The target is a DUF551 domain-containing protein from Pseudomonadota.

Target sequence: MTEWQPIRSAPENVEILTKIDDSAGARNEQTLRRRGNLWFLPDDSMYVYYTPTHWQPLPQAPAALSQQPAPRGER

Starting binder: SSIEEAKDWIKEILMQNLPAEELKKKLEEKVAEEPDKEAVKEAIEIILKDMDKQPPLEEVKEQKKVLKKILKKLS

Co-folded model of the target and the binder:
Amino acid sequence: MTEWQPIRSAPENVEILTKIDDSAGARNEQTLRRRGNLWFLPDDSMYVYYTPTHWQPLPQAPAALSQQPAPRGER
Amino acid sequence: SSIEEAKDWIKEILMQNLPAEELKKKLEEKVAEEPDKEAVKEAIEIILKDMDKQPPLEEVKEQKKVLKKILKKLS
Repeated sequence: MTEWQPIRSAPENVEILTKIDDSAGARNEQTLRRRGNLWFLPDDSMYVYYTPTHWQPLPQAPAALSQQPAPRGER
Repeated sequence: SSIEEAKDWIKEILMQNLPAEELKKKLEEKVAEEPDKEAVKEAIEIILKDMDKQPPLEEVKEQKKVLKKILKKLS
């Protein structure tokens, strides 16, 4: 269901799964956070010195807008 | 400063995801254009120290090998 998307469309300031995938093959799968043209480690300690080519959302956890029922509502 | 400027263009080239042979060639071409070789040497040393903090991904290891070869030539 989740497909890799081109890096140009990657959202800012959220943790996303990234990879390099080009003529040399797929590599460097890593969770990163985009800030402008830079790609930070999740702990914000530094940014990587390569450019991801694709991204996808991390598996979603339930959020306030989730369609999942309340803990005792539906089972 | 010349060191900060060198750090910037080295990082920009690294972020192009070039294969190791092309990475080395492009860095060597840019080094040949720079009048302040000492600033380039220091910039490479700083970048290598920072890269020791990144996850040990294969692309990062290859980039470090290329930078070390260039640094040796500048020494």

Every structure and every effect on binding described here is a model's prediction, not a measurement.

## Round 1

With E33->S and Q54->A, the binder is predicted to bind far worse than the starting design, which remains the template. Binder E33, in helix 2, has no stable contact with the target, whereas loop residue Q54 lies against target M46 and hydrogen-bonds to the backbone of target Y47. Losing that glutamine is the likelier cause, though the model cannot place the variant reliably.

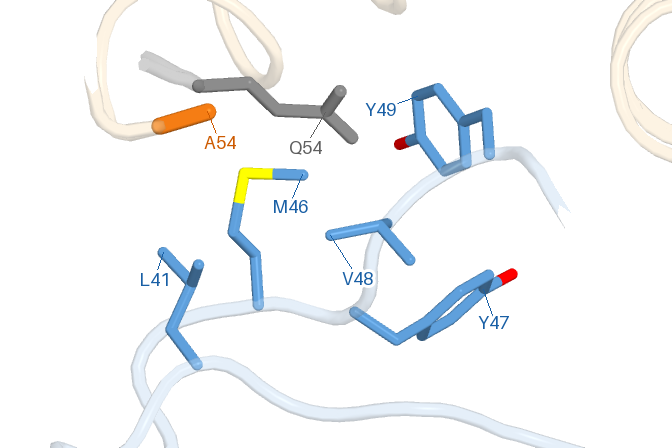
Q54->A near target M46 and Y47, with the old side chain gray, the new one orange and target residues blue. In every panel, a dashed line is a polar contact in that particular model; some don't hold up in repeat predictions, and the text doesn't count them.

## Round 2

M15->D with D50->L is predicted to be very damaging. In the template, M15 of helix 1 rests on target Y47, Y49 and Y50, and D50 of helix 3 touches target Y49. The variant has no dependable pose, but a short, charged aspartate plausibly suits that aromatic surface poorly.

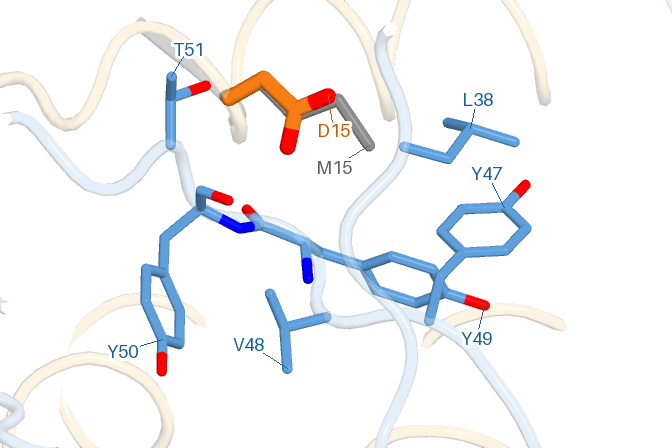
M15->D overlaid on the template's pose, beside target Y47, Y49 and Y50.

## Round 3

M15->K and D50->F give a design predicted to bind much more tightly, and it becomes the template. Binder K15 gives up methionine's tyrosine packing, keeps the backbone hydrogen bond to target T51 and adds one between its own backbone and that of target Y49. Binder F50 meets target M46, a good partner for an aromatic ring.

Meanwhile, binder L57 leaves target Y50, and binder Q63 loses its hydrogen bond to the target Y49 backbone. The new contacts presumably outweigh these losses, but neither mutation can take the credit alone.

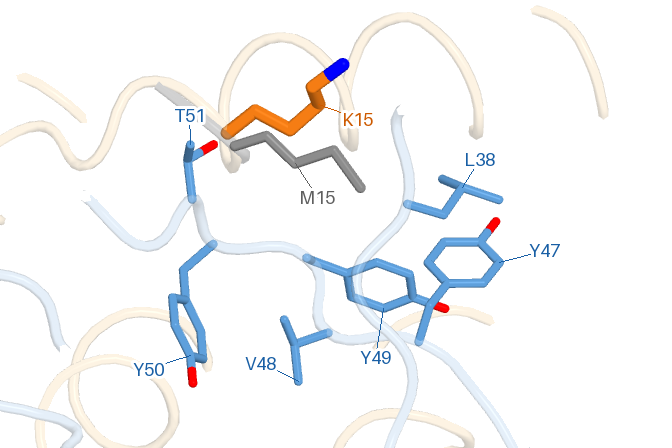
M15->K beside target Y47, Y49, Y50 and T51.

## Round 4

Combining Q54->A with L57->I is far inferior by the score. Binder A54 still touches target M46 but loses target V48 and the hydrogen bond to the target Y47 backbone. Binder I57 keeps target Q30 while trading target N28 for Y50.

Hydrogen bonds from binder K11 to target Y47 and from binder E58 to target N28 also disappear. New contacts made by binder N17 and F50 apparently do not compensate.

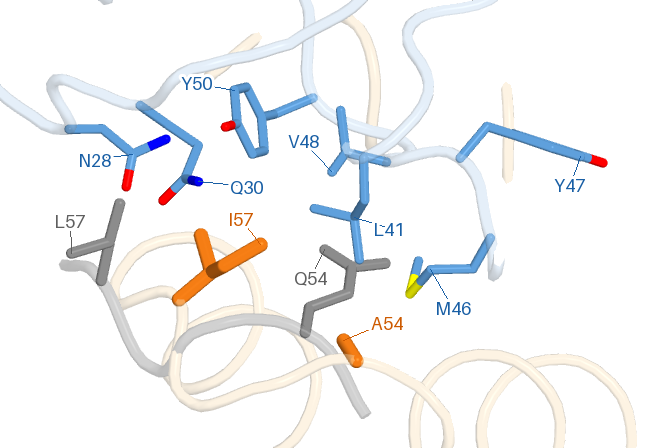
L57->I and Q54->A among target N28, Q30, M46, Y47 and Y50.

## Round 5

N17->H plus F50->W makes binding much less likely, by the model, which finds no convincing placement. The template's N17 touches target T51 and hydrogen-bonds to its backbone, while its F50 sits on target M46. Both replacements are bulkier, so either could crowd its site.

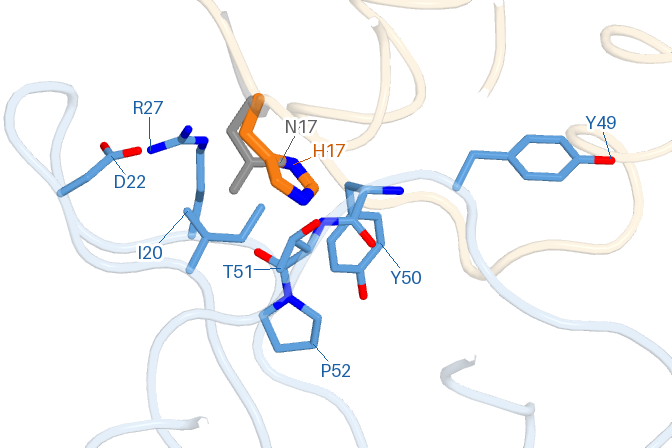
N17->H overlaid on the template's pose, near target I20, R27 and T51.

## Round 6

The loop mutations Q54->A and P55->A yield a variant predicted to bind far more weakly, with an uncertain pose. Binder P55 only grazes target Q30 and L41, but its rigid ring may shape the loop. Alanine at 54 also lacks the reach and amide group that glutamine offers target V48 and Y47.

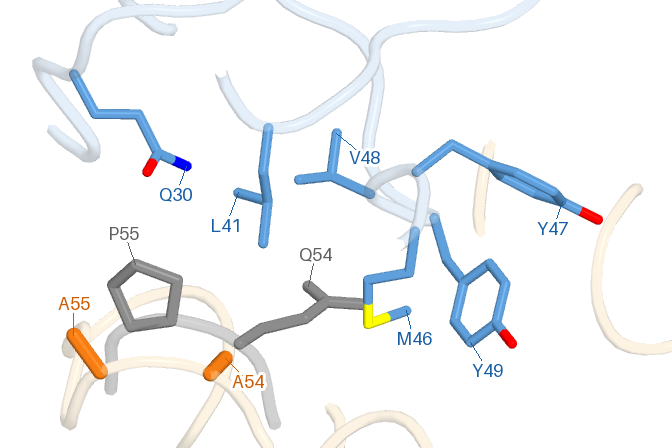
Q54->A and P55->A overlaid on the template's pose, by target L41, M46 and Y47.

## Round 7

K15->Q together with L57->I is predicted to be severely damaging. The template's K15 bonds to target Y49 and T51 through its backbone, which glutamine could also do, so those contacts do not explain the drop. Isoleucine, branched nearer the main chain, may fit target N28 and Q30 less well than leucine, but there is no reliable complex to check.

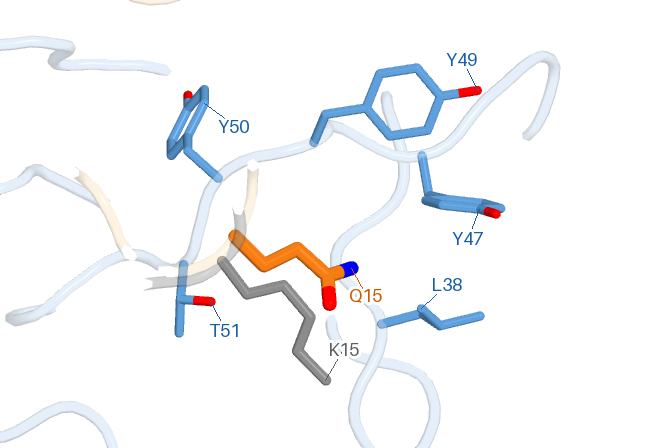
K15->Q near target Y47, Y49 and T51.

## Round 8

With E58->R and E59->M in helix 4, the design is predicted to bind worse. Binder M59 still packs against target I20 and Y50 but cannot form glutamate's salt bridge with target R27. Both positions lose their backbone hydrogen bonds to target N28, leaving R58 without a lasting contact, although binder L57 regains target Y50. Packing alone seems a poor substitute for the polar interactions.

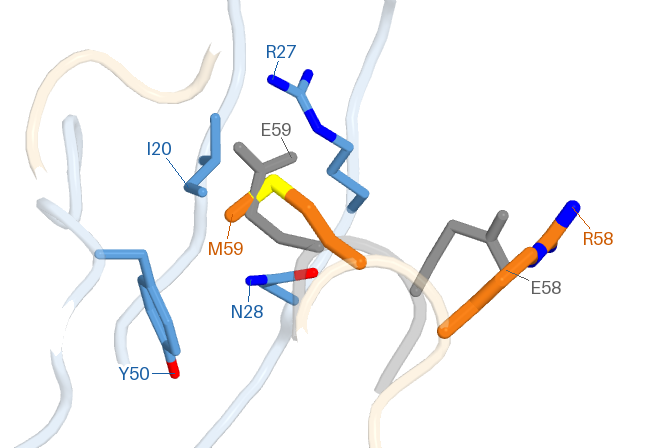
E59->M and E58->R with target I20, R27, N28 and Y50.

## Round 9

By the model, a binder carrying L57->F and E59->K is far less likely to bind. No clear pose emerges, but lysine would put a positive charge where the template's glutamate pairs with target R27. Phenylalanine may also be too large for leucine's place against target N28 and Q30.

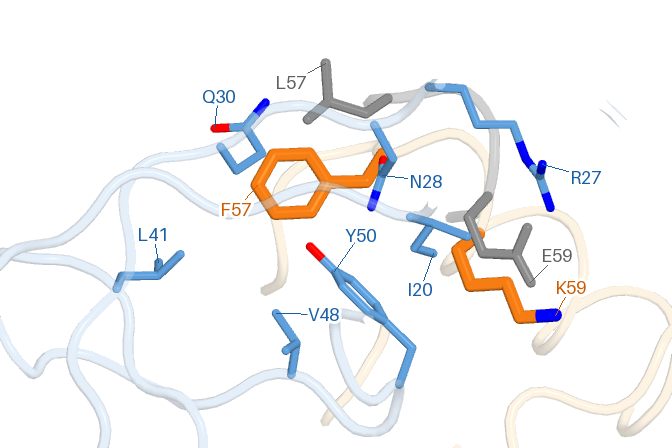
E59->K and L57->F near target R27, N28, Q30 and Y50.

## Round 10

Pairing K15->Q with Q54->A is much inferior by the score, and the binder's placement is unresolved. Shortening binder Q54 would again weaken its hold on target M46, Y47 and V48. That fits the earlier alanine variants, although glutamine at 15 is also a repeat suspect.

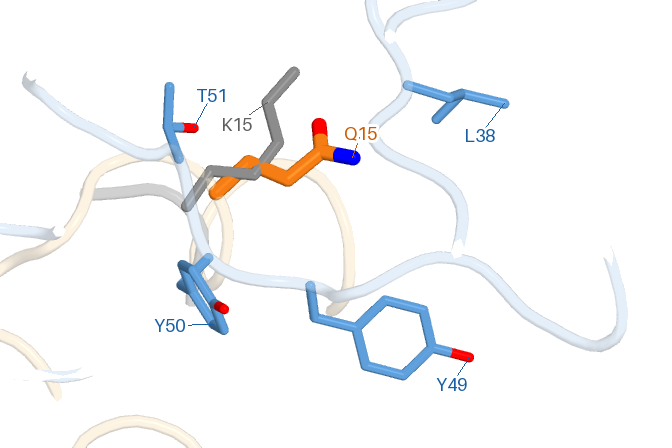
K15->Q beside target Y49, Y50 and T51.

## Round 11

E58->P and E62->K are together predicted to be advantageous, and both enter the template. Binder P58 lies against target R27, replacing glutamate's backbone hydrogen bond to target N28. Proline often suits the start of a helix and may steady helix 4.

Binder E62 has no regular partner, while K62 comes close to target R27, a normally unfavorable pairing of like charges. Proline therefore looks the likelier contributor, though it is not tested alone.

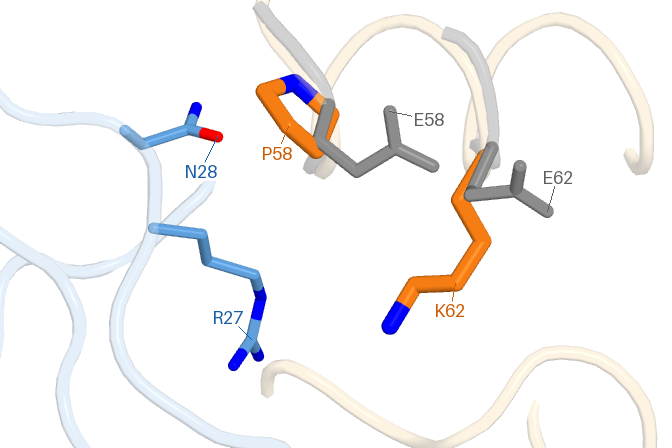
E58->P and E62->K next to target R27 and N28.

## Round 12

The variant with E59->V and V60->S is predicted to bind far worse than the new template and cannot be positioned with confidence. Valine at 59 cannot make the salt bridge to target R27, and serine at 60 removes a nonpolar group that rests on target Y50. Either could loosen helix 4's grip.

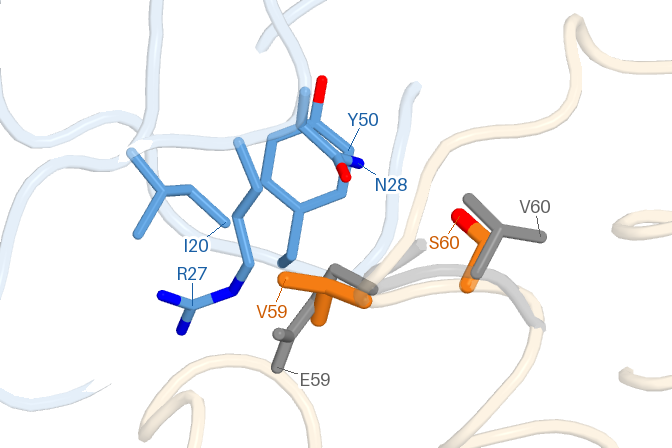
E59->V and V60->S overlaid on the template's pose, near target R27 and Y50.

## Round 13

I47->K and L57->V leave the design predicted to bind much more weakly. Binder K47, in helix 3, still contacts target Y49 but brings a charge to a spot that probably prefers isoleucine's nonpolar surface. The shorter V57 keeps target N28 and loses target Q30, and binder K11 no longer hydrogen-bonds to target Y47.

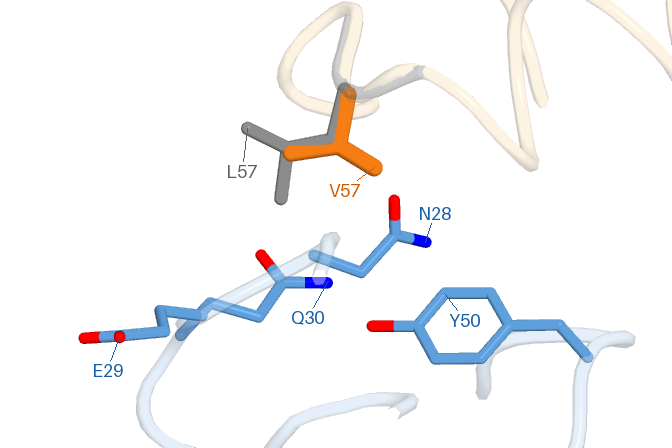
L57->V beside target N28, Q30 and Y50.

## Round 14

F50->I with Q63->I is predicted to be tolerated, with about equal binding, so the template stays as it is. Binder I50 covers target M46 and Y49 as the template's F50 does, suggesting that an aromatic ring is optional. Binder position 63 only brushes the target before and after, and binder Q54 slips off target V48 at no evident net cost.

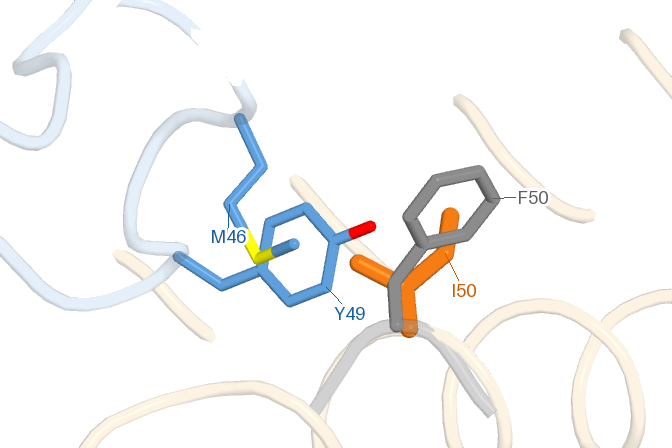
F50->I against target M46 and Y49.

## Round 15

Introducing L14->R and E59->K is predicted to be highly damaging, and no trustworthy complex results. Arginine replaces a nonpolar helix 1 contact with target Y49, while lysine again reverses the charge facing target R27. Both could plausibly contribute.

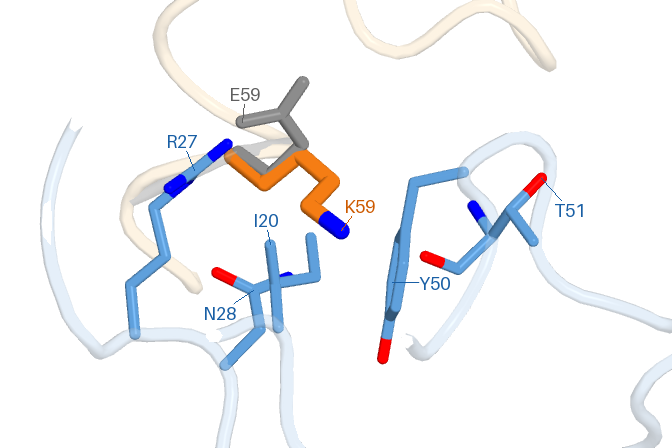
E59->K overlaid on the template's pose, near target I20, R27 and Y50.

## Round 16

K15->D plus P58->L comes out far inferior by the score. Binder D15 keeps the backbone hydrogen bond to target T51 but bonds to the backbone of target Y50 instead of Y49. Binder K11 now leans on target Y47 without hydrogen-bonding to it.

Binder L58 keeps proline's contact with target R27 and adds a backbone hydrogen bond to target N28, and binder Q63 regains its bond to the target Y49 backbone. These mixed changes do not readily explain so large a drop.

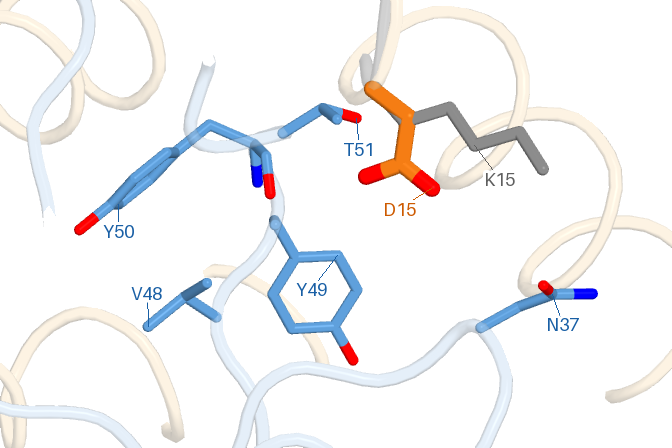
K15->D near target Y49, Y50 and T51.

## What this target wants

The best design is the round 11 template, which carries M15->K, D50->F, E58->P and E62->K. It is predicted to bind far better than the start, with a confidently modelled interface.

Final binder: SSIEEAKDWIKEILKQNLPAEELKKKLEEKVAEEPDKEAVKEAIEIILKFMDKQPPLPEVKKQKKVLKKILKKLS

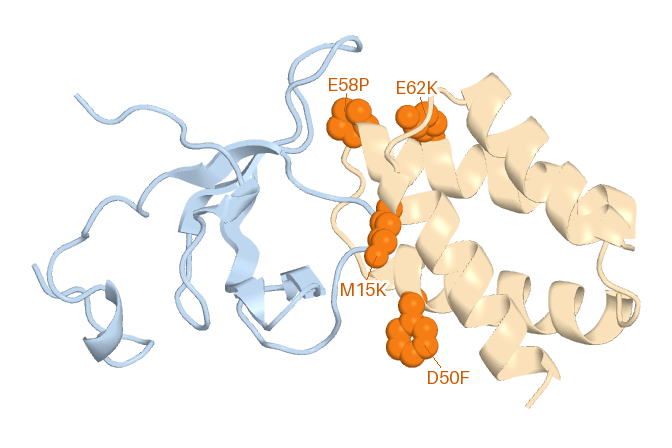
The final complex, target pale blue and binder pale orange, with side chains that differ from the start as orange spheres.

The predictions favor nonpolar cover for the target's tyrosine-rich loop. Binder L14, I47, F50 and M51 gather on target Y49, and binder V60 sits on target Y50. Binder position 50 also reaches target M46, and either phenylalanine or isoleucine appears to serve.

Around that patch, they favor polar anchors: binder K11 bonding to target Y47, binder N17 to the target T51 backbone, and the binder's backbone at 15 to target Y49 and T51, with lysine there in the best designs. They also favor glutamate at binder 59 opposite target R27, the binder's Q54, P55 and L57 left intact, and probably proline at 58.

Because mutations come in pairs, individual blame remains an inference. Still, the predictions argue against alanine at binder 54, aspartate or glutamine at 15, replacing L57 or E59, and putting charges at 14 or 47.